Reading an antibody interface on a bacterial CoA-binding protein

The surface this antibody Fv covers is part helix and part loop. The helices present aromatic and aliphatic side chains among polar and basic ones, while the loops carry acidic groups beside small hydrophobic patches.

Target: MVDSPLPGWKNPDSAAIEAILRDTKVVAVVGLSADPDRPSFRVASFLLQQGFDIIPINPGQKEILGRTCYPDLPSVGRPIDLVDIFRKGEATPPIVSEALALGVKYIWLQEGVVSEESYALAAKAGRPIVMDRCLLKEYSRLGR

Starting design: VH: EVQLVQSGPELKKPGASVKVSCKASGYTFRSYVMNWVRQAPGQGLEWMGWILASIDKSTYADDFKGRFVFSLDTSVSTAYLQISSLKAEDTAVYYCERFGPFENWGQGTLVTVSS VL: DIQVTQSPSSLSASVGDRVTITCITSTDVGMLLNWYQQKPGKVPKLLISGASKLRPGVPSRFSGSGSGTDFTLTISSLQPEDVATYYCLQWLFKPNTFGQGTKVEIK

Modelled complex:
Amino acid sequence: MVDSPLPGWKNPDSAAIEAILRDTKVVAVVGLSADPDRPSFRVASFLLQQGFDIIPINPGQKEILGRTCYPDLPSVGRPIDLVDIFRKGEATPPIVSEALALGVKYIWLQEGVVSEESYALAAKAGRPIVMDRCLLKEYSRLGR
Amino acid sequence: EVQLVQSGPELKKPGASVKVSCKASGYTFRSYVMNWVRQAPGQGLEWMGWILASIDKSTYADDFKGRFVFSLDTSVSTAYLQISSLKAEDTAVYYCERFGPFENWGQGTLVTVSS
Amino acid sequence: DIQVTQSPSSLSASVGDRVTITCITSTDVGMLLNWYQQKPGKVPKLLISGASKLRPGVPSRFSGSGSGTDFTLTISSLQPEDVATYYCLQWLFKPNTFGQGTKVEIK
């Protein structure tokens, strides 16, 4: 595979991504929509059905998928393994900073979400970050 | 224990209306999607659409836009399906179904439309 | 709209046979595909969620596999109580879409 000039960031390789997902039980989903027709809702529904502990983060809702919904990451008040972000890339750095301050092990920016600033924050903190990847598609590879 | 209990069978003439109820218990009614599913005699399952109280929204599959109306009464944890201007081809079993990580079905309501 | 095609439409097999039912979607649905069992005169029952996750209380002879567009439900050793119609459901794209069903009988 030929790498074009790199954009200043690089995802973990496939083996590392698989290890992240196998080490994850508690997932906070930032930007989880309450609308069943939205991708974030369907991804969270699937992960719940797979046995993940899902914590919705959405300031506009009190409960999503029968789970207590929190307005932000600090208000959750319990350990989180992975933060999964459905926000525009430019909105992610403050969310990533909060996750890092809370000691979250893994940061995930969904498909179409890229932030070089968020990448740099995670790198400085020594924490893995995945960007521009669909968590559901990567999870499906574990069944191979 | 989650339960969905539907109203009893209905026998109607063409042009009438019917309202099927689905009373839910054992979970937070407002926060789970309620689907409606149709099964005509001898036929497969058809997804009709959904309703969700927490966002005050419903969506219908194209074949069910118009005469089919979903509603809720959260004070009694009950979902409703109303069918107006009944036609013979509306004869079917109608199921309510709570979609989510622990899926549950109502027992079904037979609506028979005949002259 | 997305098309969801099951095959075969019906089958007849002996007790103990391995039974395979397929579900093909016209568009990649990832793993958002469920399998349902409907016994004669009964309500549908969720057997498998997310392509491969066996639901609690479902016998281990049932399994699901596949992702993307091609999915399989397998009954490793058909039992008399497995006489039913089986449906797949894709739920990634609206409208949520059932396959047309596969009727399984004992010969």
């Amino acid at each position: 595979m030929v790498d074009s000039p790199l954009p200043g960031w690089k995802n973990p390789d496939s083996a590392a991504i698989e290890a992240i997902l196998r080490d994850t039980k508690v997932v906070a989903v930032v930007g989880l929509s309450a609308d069943p027709d939205r991708p974030s809702f369907r991804v969270a529904s699937f992960l719940l059905q797979q046995g993940f502990d899902i914590i919705p983060i959405n300031p506009g809702q009190k409960e999503i998928l029968g789970r207590t919904c929190y307005p932000d990451l600090p208000s959750v008040g319990r350990p989180i393994d992975l933060v999964d972000i459905f926000r525009k890339g430019e909105a992610t750095p403050p969310i990533v900073s909060e996750a890092l301050a809370l000691g979250v092990k893994y940061i995930w920016l969904q498909e179409g979400v890229v932030s070089e600033e968020s990448y740099a924050l995670a790198a400085k903190a020594g924490r893995p970050i995945v960007m521009d990847r669909c968590l559901l598609k990567e999870y499906s590879r574990l069944g191979r | 224990e989650v339960q969905l209990v539907q109203s009893g069978p209905e026998l109607k003439k063409p042009g009438a209306s019917v309202k099927v109820s689905c009373k839910a218990s054992g979970y937070t009614f407002r926060s789970y999607v309620m689907n409606w599913v149709r099964q005509a005699p001898g036929q497969g399952l058809e997804w009709m659409g959904w309703i969700l109280a927490s966002i005050d929204k419903s969506t219908y599959a194209d074949d069910f836009k118009g005469r089919f109306v979903f509603s809720l009464d959260t004070s009694v944890s009950t979902a409703y399906l109303q069918i107006s201007s009944l036609k013979a081809e509306d004869t079917a079993v109608y199921y309510c179904e709570r979609f989510g990580p622990f899926e549950n079905w109502g027992q079904g309501t037979l609506v028979t439309v005949s002259s | 709209d997305i098309q969801v095609t099951q095959s075969p439409s019906s089958l007849s097999a002996s007790v103990g046979d391995r039974v395979t039912i397929t579900c093909i979607t016209s568009t990649d649905v990832g793993m958002l595909l469920n399998w349902y069992q409907q016994k004669p005169g009964k309500v549908p029952k969720l057997l498998i969620s997310g392509a491969s996750k066996l639901r609690p209380g479902v016998p281990s002879r049932f399994s699901g596999s596949g992702s993307g567009t091609d999915f399989t439900l397998t009954i490793s050793s058909l039992q008399p109580e497995d006489v039913a119609t089986y449906y797949c459901l894709q739920w990634l794209f609206k409208p949520n879409t059932f396959g047309q069903g596969t009727k399984v009988e004992i010969k």

Binder residues are marked HC (heavy chain) or LC (light chain) and numbered sequentially along each chain shown; unmarked residues belong to the target. Every structure and outcome here is a computed prediction of the interface, and none is a laboratory measurement. Each variant is built on and compared with the working design, the best so far.

Variant 1 changes HC Y to A at position 32, where the tyrosine rests against L65 and G66. The modelled interface is essentially unchanged, and the working design stays. Alanine makes no lasting contact, which suggests that the ring's packing is dispensable in this setting.

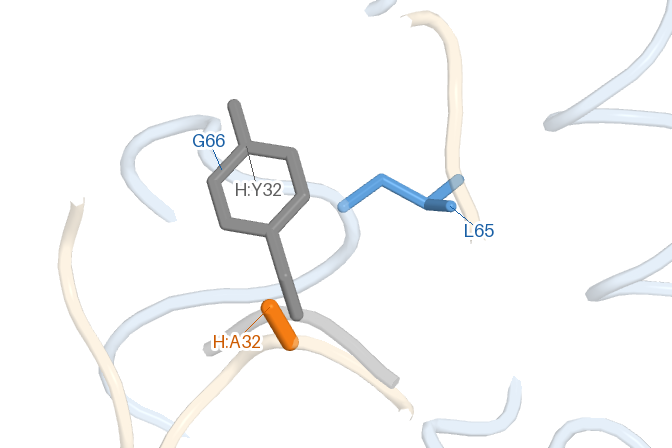
HC Y to A at position 32 beside L65 and G66, with the old side chain gray, the new one orange and target residues blue. In every panel, a dashed line is a polar contact in that particular model; the description keeps to bonds found in a majority of the models.

Variant 2 combines HC R to T at position 30 with LC G to Y at 30, L to F at 92 and K to S at 94. The arginine has no stable contact, the glycine grazes L136, the leucine's backbone hydrogen-bonds to R42, and the lysine forms a salt bridge with D37. The modelled interface improves, and all four mutations enter the working design. LC Y30 now lies against L136, K137 and S140, LC F92 keeps the backbone bond, and LC S94 hydrogen-bonds to D37. HC T30 stays clear of the target, and HC G100 loses a backbone bond to Q49. The added aromatic packing is a plausible cause, but this variant cannot assign credit.

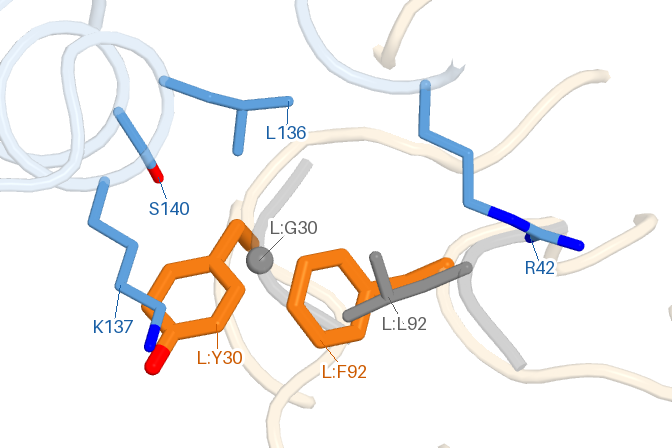
LC G to Y at position 30 and L to F at 92, with R42, L136, K137 and S140.

Variant 3 returns LC Y to G at position 30, removing the ring from L136, K137 and S140. It is predicted to bind more weakly and is set aside. Glycine holds no contact, and LC M31 trades Y139 for R144. This single reversal shows that the tyrosine contributes, probably by covering helix surface that glycine cannot reach.

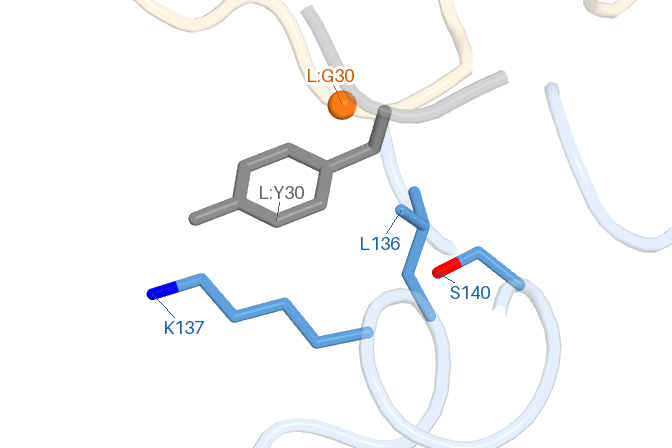
LC Y to G at position 30, with L136, K137 and S140.

In variant 4, the mutation is HC T to N at position 28, where threonine leans on E63. Predicted binding stays about level, so threonine remains. Asparagine adds a hydrogen bond to E63 and LC M31 reaches R144, but LC F92 loses its bond to R42. The gains and the loss may cancel.

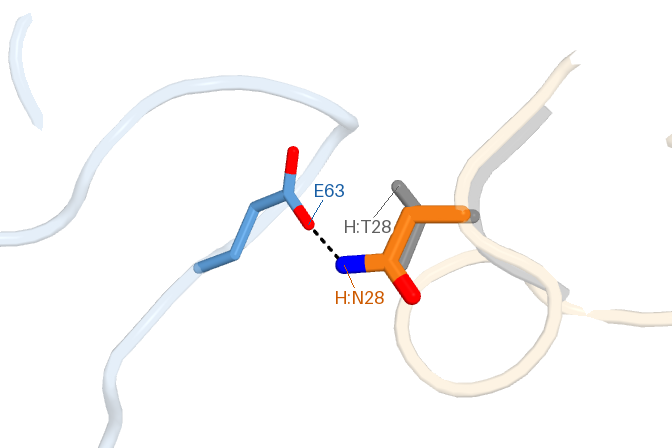
HC T to N at position 28, next to E63.

Variant 5 makes HC S to D at position 31 and F to R at 99, plus LC N to S at 34 and N to Y at 96. The serine hydrogen-bonds to E63; the phenylalanine and LC N34 brush Q49, and LC N96 brushes R42. The modelled interface deteriorates, and none is kept. The binder shifts, with HC D31 bonding to the backbone of K62 and E63, HC R99 and LC S34 out of contact, and LC Y96 just reaching P36 and F41. HC W50 loses its packing on D37. An acid beside E63 may be unfavorable, though any of these mutations could drive the shift.

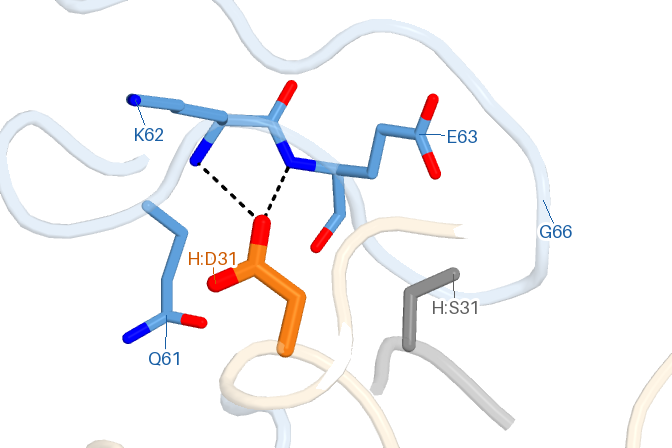
HC S to D at position 31, with Q61, K62, E63 and G66.

Variant 6 brings together HC F to V at position 99 and LC Y to L at 30, L to I at 32 and G to L at 50. The phenylalanine grazes Q49, the tyrosine covers L136, K137 and S140, the leucine sits on F46 and L136, and the glycine lies near F46, Q49 and Q50. Predicted binding is far weaker, and the variant is dropped. No reliable placement emerges, so contacts cannot identify the cause.

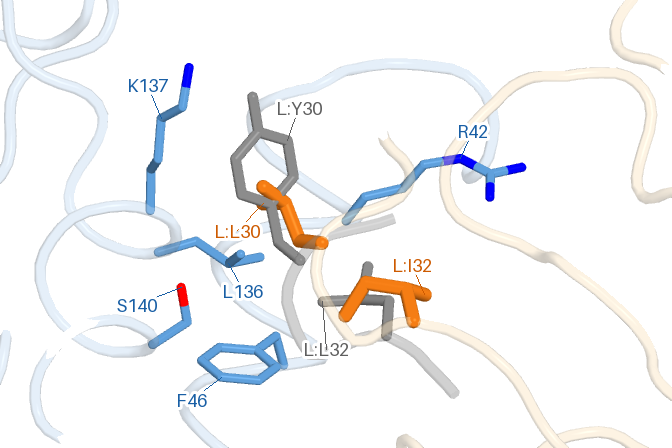
LC Y to L at position 30 and L to I at 32, with R42, F46, L136, K137 and S140.

Variant 7 changes only LC L to Y at position 32, the residue against F46 and L136. The modelled interface deteriorates sharply, and leucine stays. Again the binder has no dependable position. A larger ring with a polar tip may fit poorly where leucine suits the hydrophobic surface.

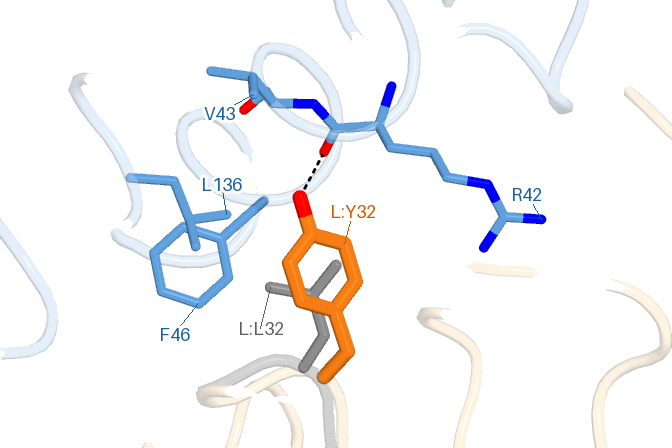
LC L to Y at position 32, with R42, V43, F46 and L136.

For variant 8, the mutation is HC L to S at position 52, where leucine presses on P36. This variant is predicted to bind much more tightly and becomes the working design. Serine only skims A34, yet its neighbors gain: HC T28 hydrogen-bonds to E63, HC S31 forms a backbone-to-backbone bond with L65, and HC V33 settles on F41. The smaller side chain probably lets the heavy chain seat better, so giving up a contact can help.

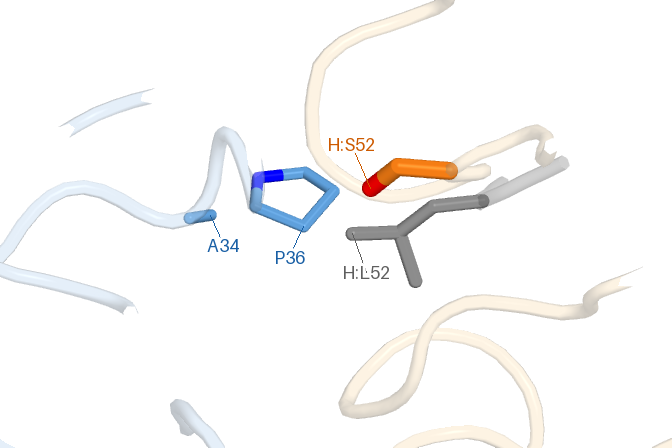
HC L to S at position 52, with A34 and P36.

Variant 9 revisits HC T to N at position 28, now that threonine both touches and hydrogen-bonds to E63. The modelled interface holds steady, and threonine is retained. Asparagine makes the same contacts, so either small polar residue appears to serve.

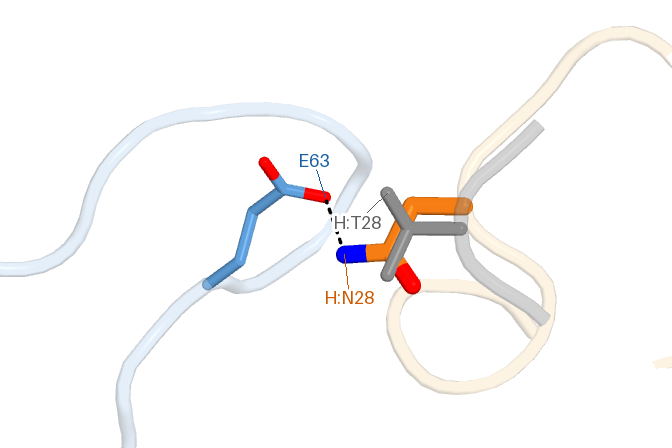
HC T to N at position 28, with E63.

Variant 10 takes HC Y to Q at position 32, replacing the ring on L65 and G66. Weaker binding is predicted, so tyrosine stays. Glutamine keeps only L65, while HC P101 loses L48 and LC W91 loses its packing on R42. Since alanine was tolerated earlier, ring loss alone is an incomplete explanation. The polar amide may be unwelcome, or the position may matter more with HC S52 present.

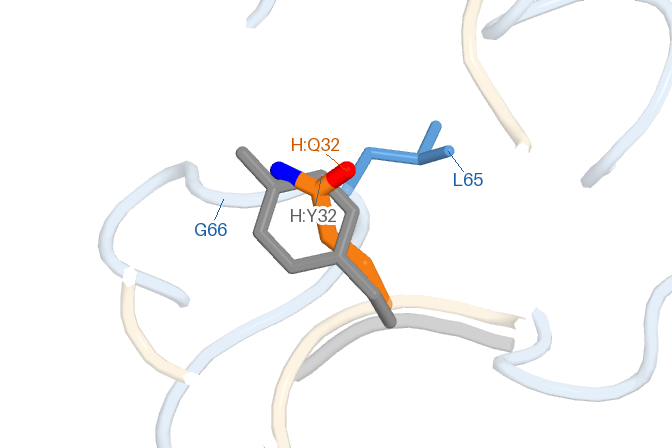
HC Y to Q at position 32, with L65 and G66.

Variant 11 carries HC I to M at position 55 and P to K at 101, with LC Y to F at 30 and S to K at 49. The isoleucine touches A34 and D35, the proline L48, the tyrosine L136, K137 and S140, and the serine Q49. The modelled interface deteriorates greatly, and all are discarded. HC M55 and LC K49 keep their partners, but HC K101 finds none and LC F30 misses S140. HC V33 also leaves F41. Replacing a rigid proline could unsettle its loop, though that effect is not isolated.

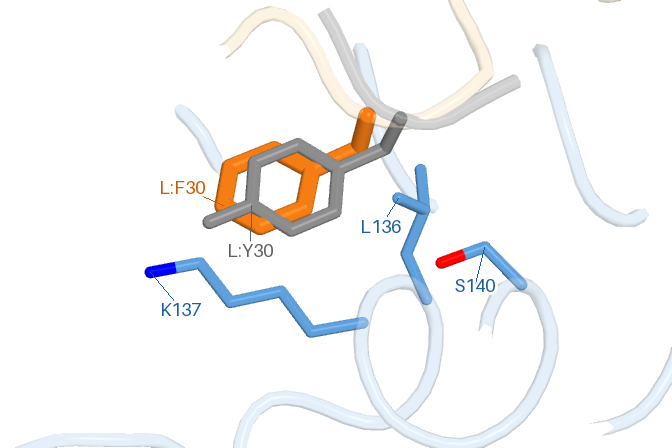
LC Y to F at position 30, with L136, K137 and S140.

In variant 12, HC G to L at position 100 and P to N at 101 join LC Y to S at 30 and L to Y at 32. The glycine skims Q49, the proline touches L48, the tyrosine covers L136, K137 and S140, and the leucine meets F46 and L136. Predicted binding weakens markedly, leaving the working design as it is. HC L100 gains S45, L65 and a backbone bond to Q49, and LC Y32 adds R42 to leucine's partners. However, HC N101 and LC S30 hardly reach the target, and HC T28 loses its bond to E63. The new contacts apparently do not repay the losses.

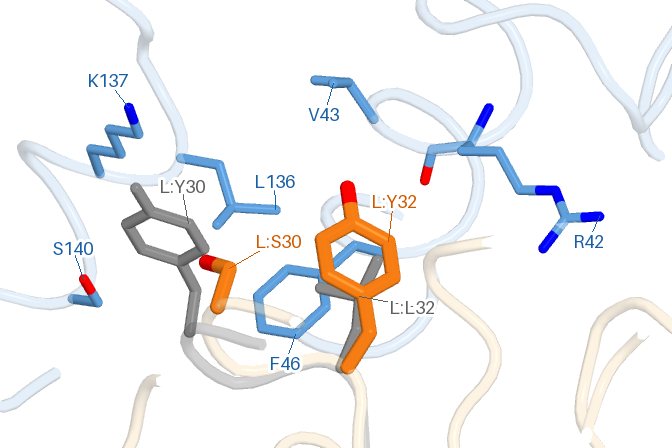
LC L to Y at position 32 and Y to S at 30, with R42, V43, F46, L136, K137 and S140.

Variant 13 changes LC S to D at position 94, where serine hydrogen-bonds to D37. The modelled interface deteriorates severely, so serine remains. No trustworthy complex is obtained. Repulsion between carboxylates is the likely reason, since both lysine and serine can pair with D37.

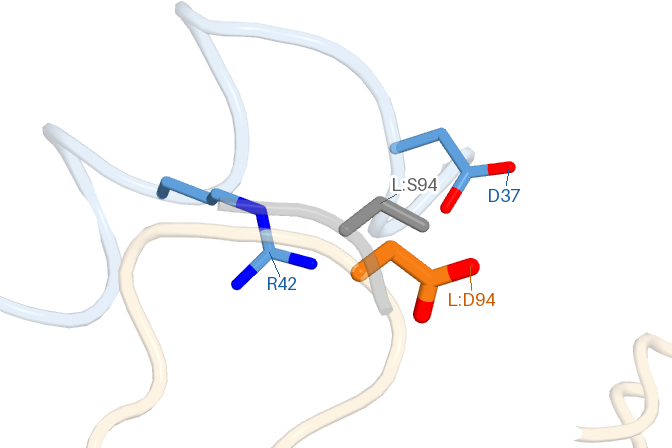
LC S to D at position 94, with D37 and R42.

Variant 14 combines HC S to N at position 31 and G to Y at 100 with LC Y to P at 30 and F to Y at 92. The serine bonds to E63 and L65, the glycine grazes Q49, the tyrosine covers L136, K137 and S140, and the phenylalanine lightly touches R42, L136 and K137. It is predicted to bind more weakly and is not adopted. HC Y100 spreads across S45, L48, Q49 and L65, while LC Y92 remains marginal. But HC N31 lacks the L65 bond, LC P30 misses S140, and HC T28 leaves E63. Added bulk may displace the heavy chain's grip on that loop.

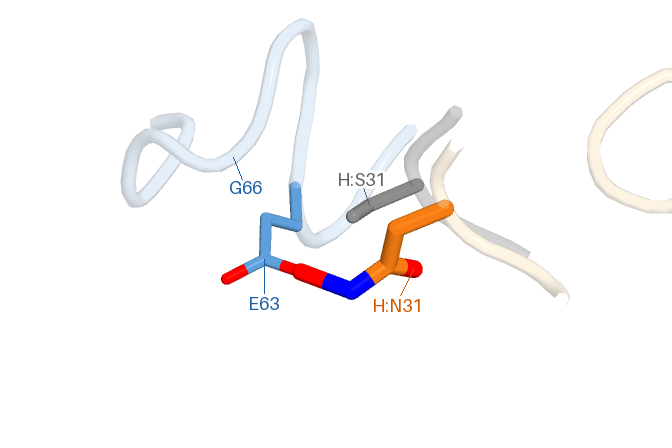
HC S to N at position 31, with E63 and G66.

Variant 15 makes HC S to H at position 31, S to N at 54 and P to W at 101, plus LC R to L at 55. HC S31 bonds to E63 and L65, HC S54 brushes A34 and Q61, the proline touches L48, and the arginine grazes Q49. The modelled interface deteriorates, and nothing carries forward. HC N54 gains a bond to the E63 backbone, HC W101 keeps L48, and LC L55 is out of contact. As in variant 14, the bond from HC position 31 to L65 and the HC T28 contacts vanish, hinting that this loop prefers small neighbors.

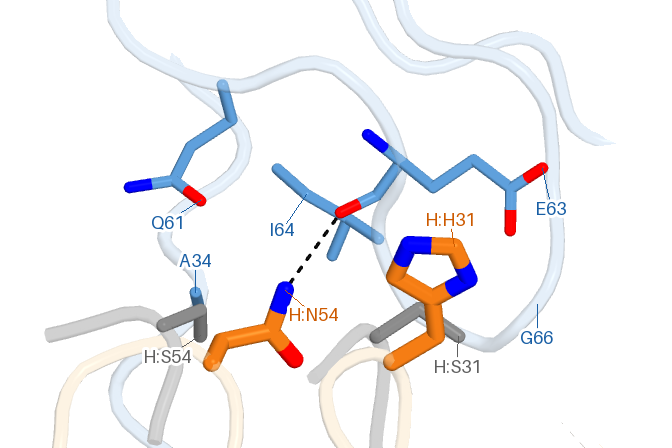
HC S to H at position 31 and S to N at 54, with A34, Q61, E63, I64 and G66.

Variant 16 changes LC L to E at position 32, against F46 and L136. Much weaker binding is predicted, and leucine is kept. Glutamate touches the same residues, while LC W91 loses its packing on R42. Burying a charge against hydrophobic side chains is probably costly even when the contacts look alike.

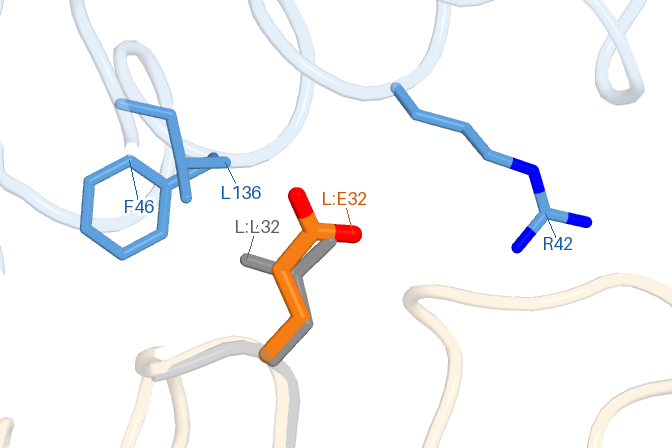
LC L to E at position 32, with R42, F46 and L136.

The best design overall is variant 8, which is predicted to bind far more tightly than the start and has a confidently modelled interface. It carries HC T30 and S52 with LC Y30, F92 and S94.

Final design: VH: EVQLVQSGPELKKPGASVKVSCKASGYTFTSYVMNWVRQAPGQGLEWMGWISASIDKSTYADDFKGRFVFSLDTSVSTAYLQISSLKAEDTAVYYCERFGPFENWGQGTLVTVSS VL: DIQVTQSPSSLSASVGDRVTITCITSTDVYMLLNWYQQKPGKVPKLLISGASKLRPGVPSRFSGSGSGTDFTLTISSLQPEDVATYYCLQWFFSPNTFGQGTKVEIK

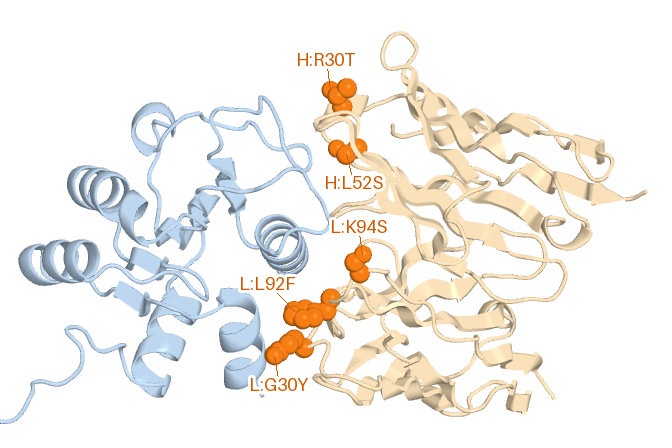
The whole final complex, with the target pale blue, the binder pale orange and side chains that differ from the start as orange spheres.

On the helices, the predictions favor leucine at LC 32 against F46 and L136, and tyrosine at LC 30 across L136, K137 and S140. LC W91 spans R42, S45, F46 and Q49, and HC P101 meets L48, although neither is tested alone.

On the loops, they favor small polar residues: serine at HC 52 near A34 and P36, threonine or asparagine at HC 28 beside E63, and, less certainly, serine at HC 31. The acidic D35 and D37 are met by HC K57 and by hydrogen-bond donors at HC W50, HC T59 and LC S94. The changes to avoid are an acid at LC 94, glutamate or tyrosine at LC 32, glycine at LC 30, glutamine at HC 32 and a return to leucine at HC 52.